Engineer: The target is a PAS sensor protein from Streptomycetaceae: MEDLDSAVVLGMAAQAPDGIVITDSEGLIRYWNRGAERIFGFPAADVTGRSLDVIIPERHRKRHQEGFDAAMERGYSKYGDADLLNVPALAADGRKLSIEFSVVLLSGPDGSSYCGAVVRDVTARRERERELMRRRAEASV

The starting minibinder is: MSVREEIREQLEAALDYAEEQYYEEFGFSYHKEADRGLDRILIAFAKRYGAEVIDMAFDIYDELQ

Here is the predicted structure of the unmutated complex.
């Protein structure tokens, strides 16, 4: 059952091509894997201990914080585990990203709450979809 | 009102609607809702005013984001 060395499981998280980000209950970054470094352009050392706001466009920060606080207070997400959210994000160099992600609420051994997210950069997919929108509009003329 | 102003007004309303679809938790699927609004507006205005408004609509959309 749990014969698997936890180092192997942690290694998968560290090396996953998807971004894996864990925050504490205040929204401060506690884990930032190699995928997150590549997607967002922040080394883990630069963002650990900082608010997740660093990747959230300013116009969306208030609503994100309100939803985050509510979920942490309840201890669960209102949306199912398979729900994927597609939102804007910011890279370290100011590039605008589109990310797709899912969320899991976690408990530490002392009962502390954490929020984990698995993130995929879908910016290129969104640009392709925008090009298709352009072609459909052109064809409708 | 000019065609550019007309497009801007509708795109602003579509983005406001996308923000109103805000999930209480962890943000919302803003990009999906915003892009759906853009797609509808692009087709409507291209049919009415011709293909030249397509670039204009994308420019305004990117300015508002």
């Amino acid at each position: 059952m749990e014969d698997l060395d936890s180092a192997v499981v942690l290694g998968m998280a560290a090396q996953a091509p998807d971004g894996i980000v864990i925050t504490d209950s205040e929204g401060l970054i506690r884990y930032w894997n190699r995928g997150a470094e590549r997607i967002f352009g922040f080394p883990a050392a630069d963002v650990t201990g900082r608010s997740l706001d660093v990747i959230i466009p300013e116009r969306h920060r208030k609503r994100h914080q309100e939803g985050f606080d509510a979920a942490m207070e309840r201890g669960y997400s209102k949306y199912g585990d398979a729900d994927l959210l597609n939102v804007p994000a910011l890279a370290a160099d100011g590039r605008k990203l589109s990310i797709e992600f899912s969320v899991v609420l976690l408990s530490g051994p002392d009962g502390s709450s954490y929020c984990g997210a698995v993130v995929r950069d879908v910016t290129a997919r969104r640009e392709r979809e925008r090009e298709l929108m352009r072609r459909r509009a052109e064809a409708s003329v | 009102m000019s065609v550019r102003e007309e497009i801007r007004e509708q795109l602003e309303a579509a983005l406001d609607y996308a923000e109103e679809q805000y999930y209480e938790e962890f943000g919302f699927s803003y990009h999906k809702e915003a892009d759906r609004g853009l797609d509808r507006i692009l087709i409507a205005f291209a049919k009415r005013y011709g293909a030249e408004v397509i670039d204009m609509a994308f420019d305004i959309y990117d300015e508002l984001q």

Where does it sit?

Analyst: Its three helices span the target's R59 helix, the N86 strand and an arginine-rich helix around M133. Nothing here is measured; structures and binding effects are all model predictions.

Engineer: The first step is K47R in binder helix 2, with I54M and F58Y in helix 3. On the target, the lysine touches S140, the isoleucine R134, A137 and E138, and the phenylalanine R130 and R134. Does the binder attach better?

Analyst: No, it is predicted to attach far less well. The arginine only grazes S140, the methionine loses R134, and the tyrosine adds a hydrogen bond to R130's backbone. Looser packing may be responsible, but no edit is isolated.

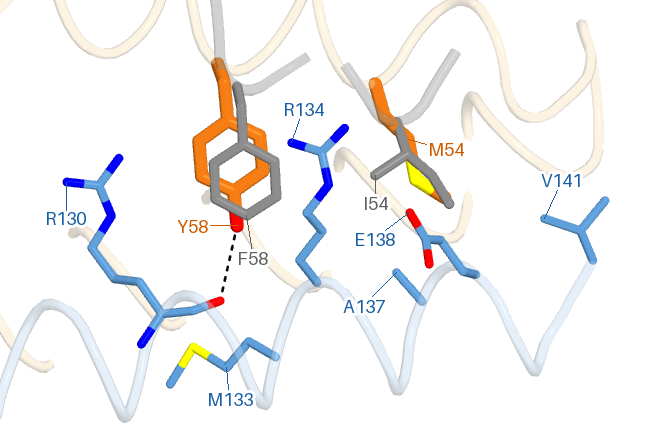
I54M and F58Y near target R130, R134 and A137, with old side chains gray, new ones orange and target residues blue. Throughout, dashed lines are the polar contacts of just the one model drawn; only those that persist from model to model count as bonds in the text.

Engineer: Next come E19R and E24R in helix 1, with L64A in helix 3. The glutamates form salt bridges with target R59 and K78, and the leucine's backbone bonds to R59. Would this outcompete the running best?

Analyst: No, it is expected to lose badly. No reliable pose emerges, so charge repulsion is only a guess.

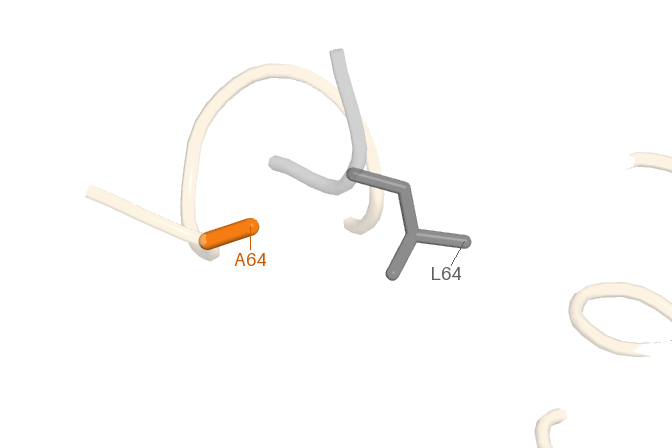
L64A, with the variant laid onto the earlier pose and no target residue near enough to draw.

Engineer: E24D alone shortens the acid paired with target K78. Is affinity enhanced?

Analyst: Yes, predicted affinity rises, making this the running best. The aspartate keeps the bridge and also rests against K78, while binder D16 pairs with target R59. The shorter chain may seat helix 1 better.

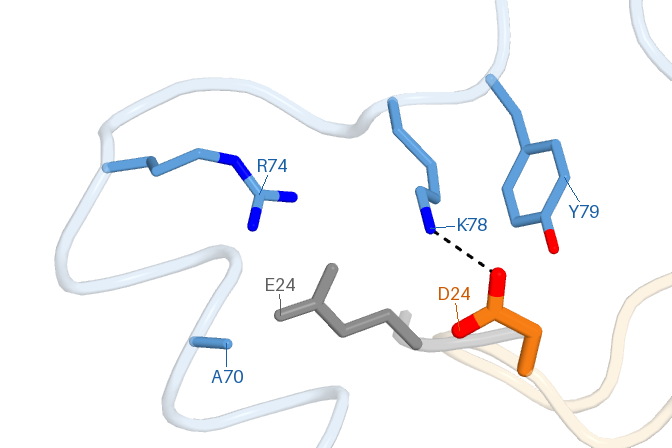
E24D near target R74, K78 and Y79.

Engineer: H31L, in helix 2, replaces a histidine that lies along target N86 to P88 and hydrogen-bonds to S98 and R126. Does it attach better?

Analyst: No, less well in the model. Leucine keeps the packing but cannot make those side-chain hydrogen bonds, which probably matter.

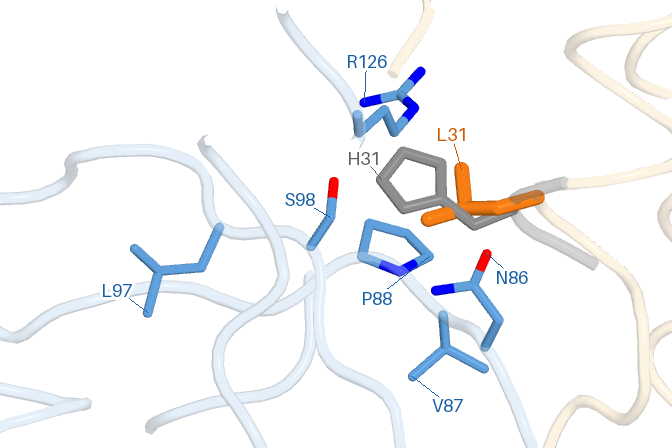
H31L near target N86, S98 and R126.

Engineer: E25V removes a helix 1 acid that bridges to target R74 and bonds to K78's backbone. Would it outcompete the running best?

Analyst: No, it is predicted to lose. Valine touches target H64 and F68 instead, apparently a poor trade for those polar links.

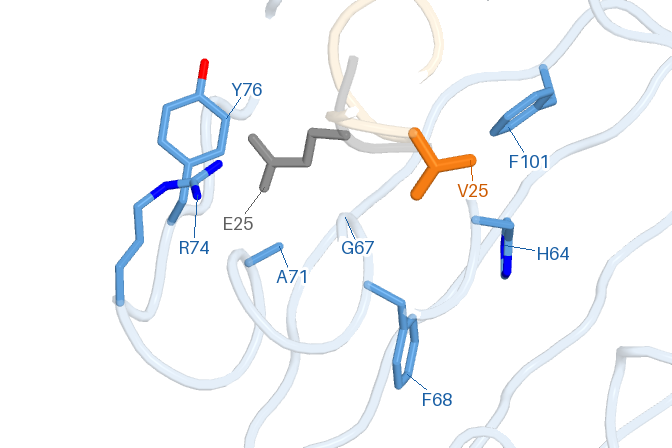
E25V near target H64, F68 and R74.

Engineer: Now F26G and F28P in the loop, with D39E in helix 2. F26 contacts a hydrophobic target patch including F68 and V103, F28 touches target Y79, and D39 meets target M133 and R136. Is affinity enhanced?

Analyst: Yes, computed affinity improves, and all three enter the running best. Glycine gives up the patch, proline touches target D83, and glutamate keeps both partners. Binder Y22 gains target Y79 and V87, so the loop may settle differently, though no single edit can take credit.

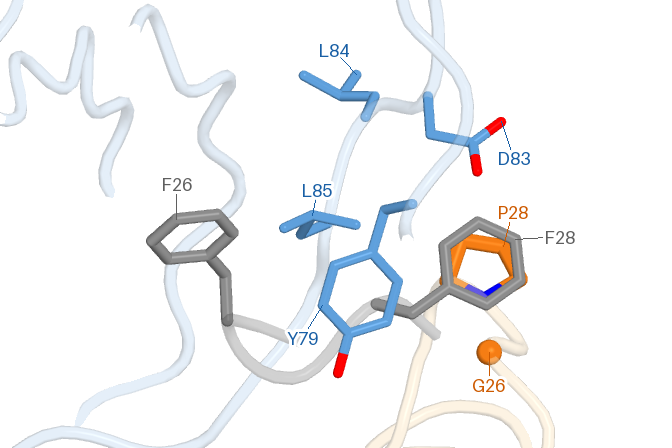
F26G and F28P near target Y79 and D83, with the old binder laid onto the new pose.

Engineer: P28H replaces that proline, which touches target D83 and pairs backbones with N86. Does it attach better?

Analyst: No, about as before by prediction, so proline stays. Histidine adds a hydrogen bond to D83, perhaps offset by binder H31 losing its backbone bond to N86.

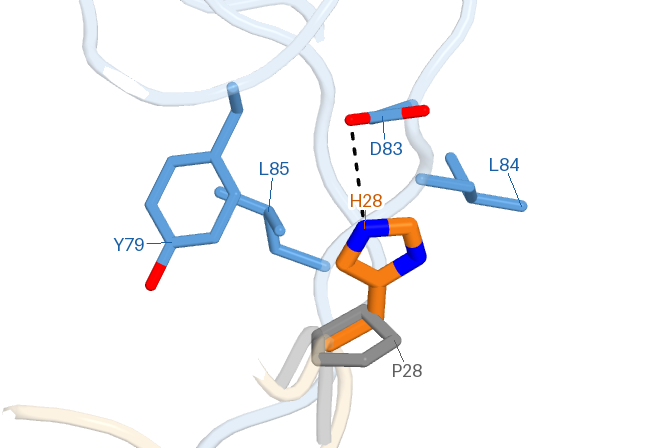
P28H near target Y79, D83 and L85.

Engineer: Take Y23F, D24E and P28F. Helix 1's Y23 hydrogen-bonds to target H60, D24 now bridges to target R63, and P28 bonds to target N86. Would this outcompete the running best?

Analyst: No, the model suggests it would lose. All three links disappear, and any could account for it.

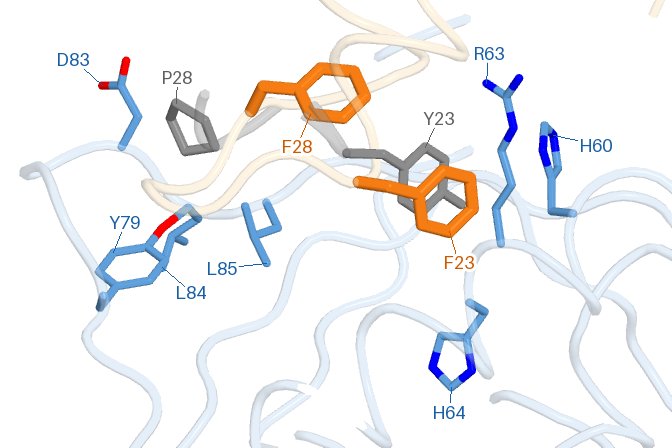
Y23F and P28F near target H60, R63 and L85.

Engineer: Next are H31I, I54D and, at the binder's tip, Q65D. On the target, the histidine bonds to S98, the isoleucine contacts A137 and E138, and the glutamine skims R59 and K96. Is affinity enhanced?

Analyst: No, predicted affinity falls sharply. The S98 bond goes and binder D54 sits near the like-charged target E138, probably outweighing a new bridge from the tip to target R126.

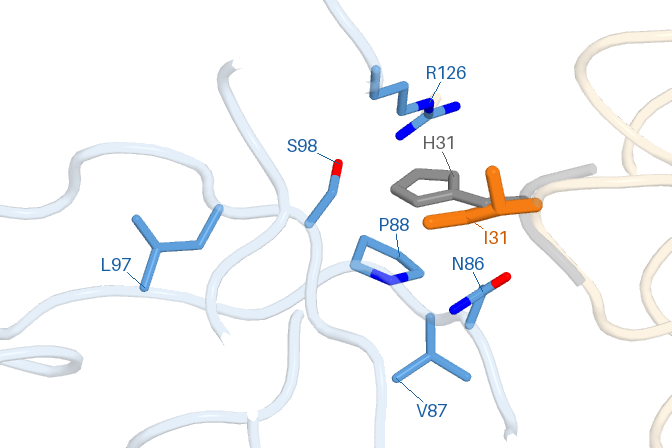
H31I near target N86, S98 and R126.

Engineer: K32G removes a helix 2 positive charge near target R125. Does it attach better?

Analyst: No, modelled attachment is about the same, and lysine stays. Glycine just brushes target N86. Its cost in helix stability may cancel any relief from repulsion.

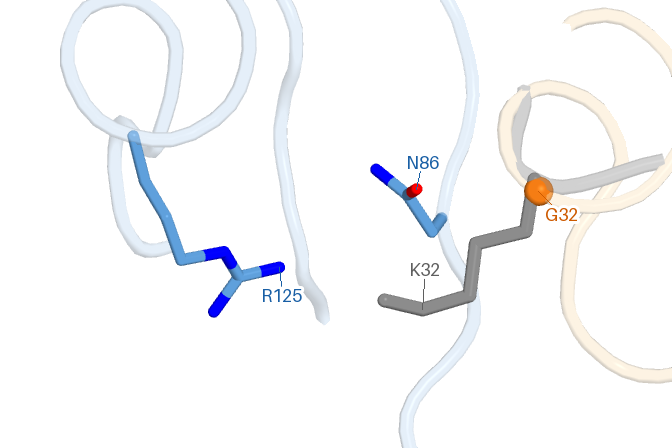
K32G near target N86 and R125.

Engineer: This step combines L15Q and Y22L in helix 1 with F58H. On the target, the leucine touches R59, the tyrosine Y79 and V87, and the phenylalanine R130, M133 and R134. Would it outcompete the running best?

Analyst: No, it is expected to lose. Binder L22 keeps its partners, but Q15 hardly reaches R59, and H58 loses M133 while bonding to R130. Reduced nonpolar contact is a plausible cause.

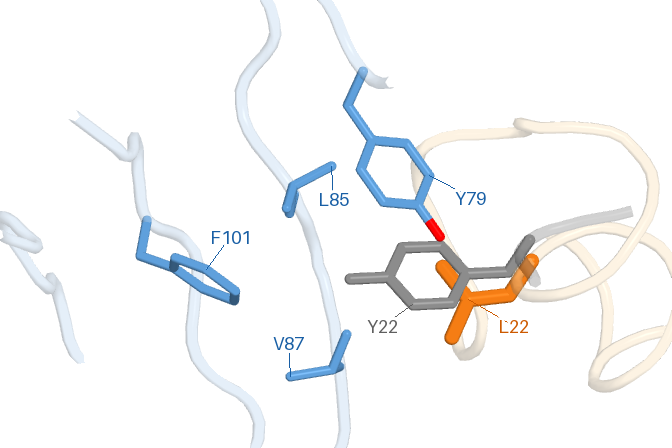
Y22L near target Y79 and V87.

Engineer: Y22V alone replaces the ring lying against target Y79 and V87. Is affinity enhanced?

Analyst: No, it is computed to diminish. Only the backbone bond to Y79 survives, suggesting valine is too short to pack where tyrosine and leucine do.

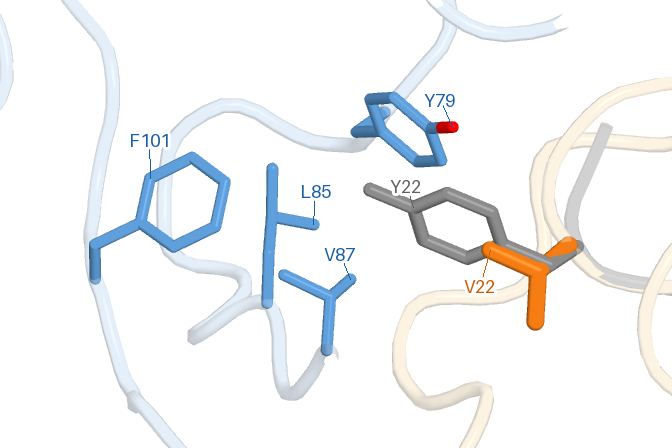
Y22V near target Y79 and V87.

Engineer: L15Y puts a ring where leucine rests on target R59. Does it attach better?

Analyst: No, less well by prediction. Like glutamine, tyrosine scarcely contacts R59. Leucine may fit the arginine's nonpolar stem better.

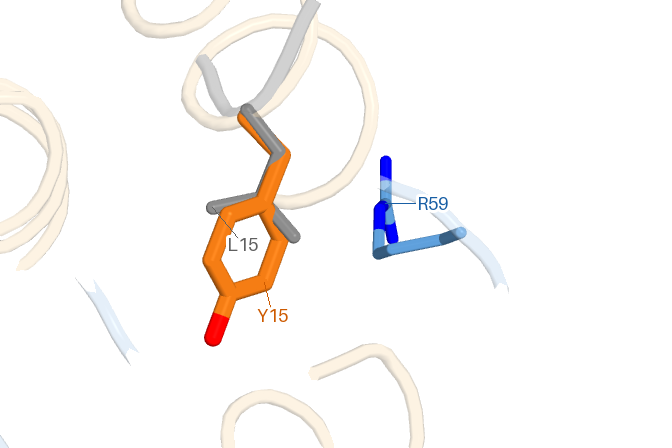
L15Y near target R59.

Engineer: Consider E19D, G26V and F58M. On the target, the glutamate bridges to R59, the glycine skims Y79 and D83, and the phenylalanine spans R130, M133 and R134. Would this outcompete the running best?

Analyst: No, it is predicted to lose heavily. Aspartate switches to target R63, valine finds no stable partner, and methionine keeps only R130. Losses at both ends of the site may add up.

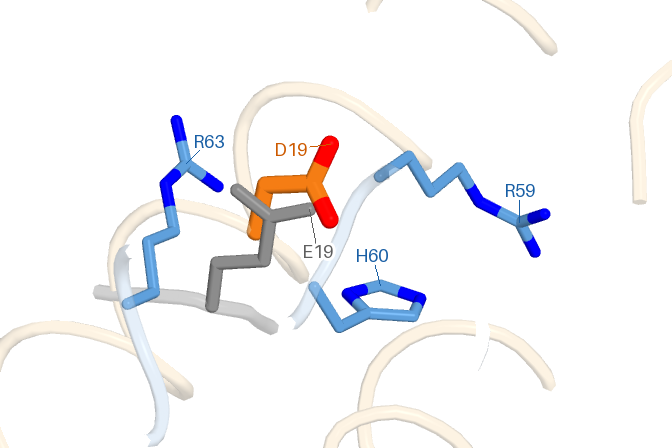
E19D near target R59, H60 and R63.

Engineer: Now D35E and L38Q in helix 2, with F58Y. All three old residues touch target M133, and the aspartate bridges to target R126. Is affinity enhanced?

Analyst: No, it is greatly diminished in the model. Those contacts persist and tyrosine adds bonds to the target backbone, but binder E35 approaches target E129, and Q38 puts a polar group against M133. Repulsion and polar burial may both contribute.

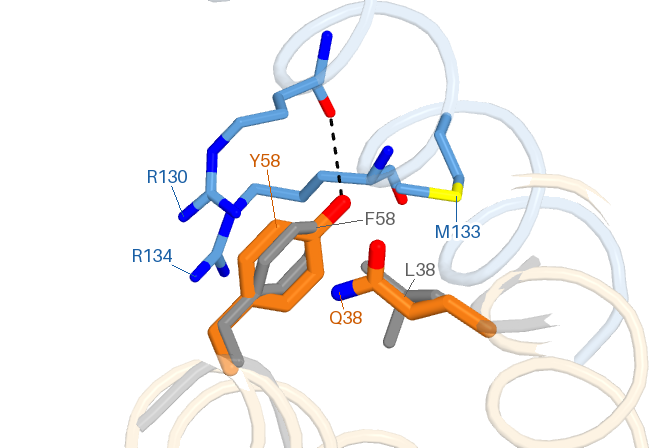
F58Y and L38Q near target R130, M133 and R134.

Engineer: D55E lengthens the helix 3 acid paired with target R134. Does it attach better?

Analyst: No, predicted attachment is comparable, so aspartate stays. The bridge remains, suggesting either length serves.

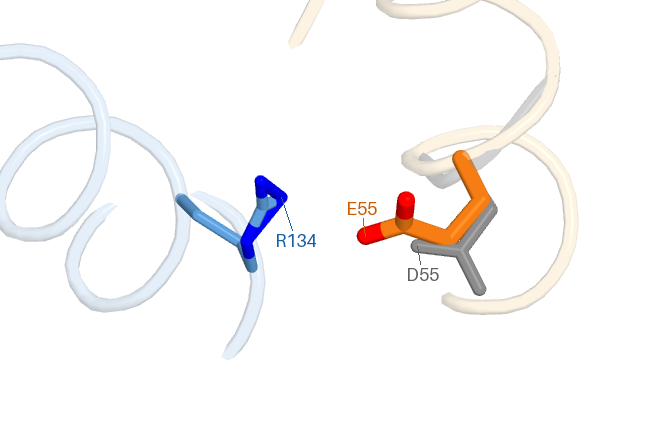
D55E near target R134.

Engineer: Take D24A, K47L and L64F. On the target, the aspartate bridges to R63, the lysine touches S140, and the leucine's backbone bonds to R59. Would this outcompete the running best?

Analyst: No, it is expected to lose by a wide margin. The S140 and R59 contacts hold, but the R63 bridge goes, as do the binder loop's bonds to target N86. Those losses may explain it, though the edits cannot be separated.

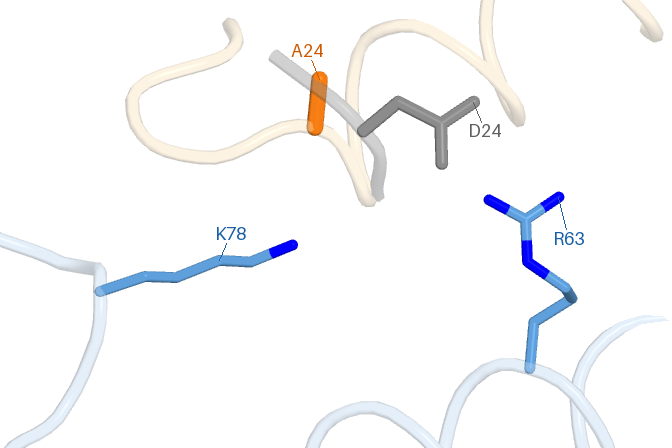
D24A near target R63 and K78.

Engineer: Which design is best overall?

Analyst: The one carrying E24D, F26G, F28P and D39E, predicted to bind better than the start, with a confidently modelled interface: MSVREEIREQLEAALDYAEEQYYDEGGPSYHKEADRGLERILIAFAKRYGAEVIDMAFDIYDELQ

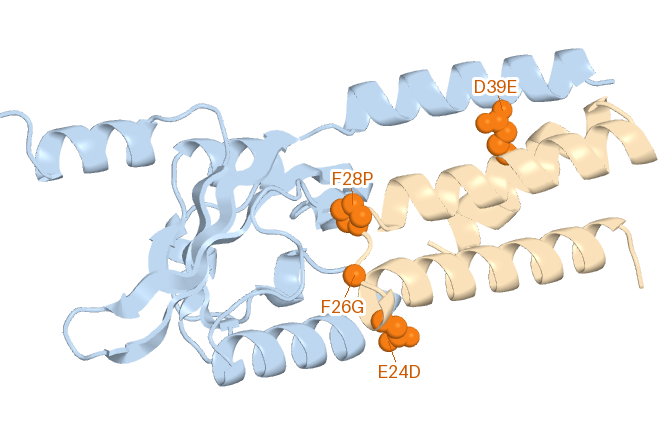
The final complex, target pale blue and binder pale orange, with side chains that differ from the start as orange spheres.

Engineer: What does this target want from a binder?

Analyst: The predictions favor acids facing its arginines: binder D16 and E19 at target R59, D24 at R63, D35 at R126, E39 at R136, D62 at R130, and either acid at position 55 opposite R134. In the middle, they favor backbone pairing with target N86, and binder H31 hydrogen-bonding to target S98.

For packing, they favor binder L15 on target R59, a large side chain like Y22 on Y79 and V87, and hydrophobic L38, L42, I54 and F58 along the target's M133 helix, though that last group rests on contacts and combined edits only. The binder's loop can do without its phenylalanines.

They disfavor tyrosine at binder position 15, valine at 22 or 25, and leucine at 31. Less certainly, they argue against reversing helix 1's negative charges or placing acids beside target E129 and E138.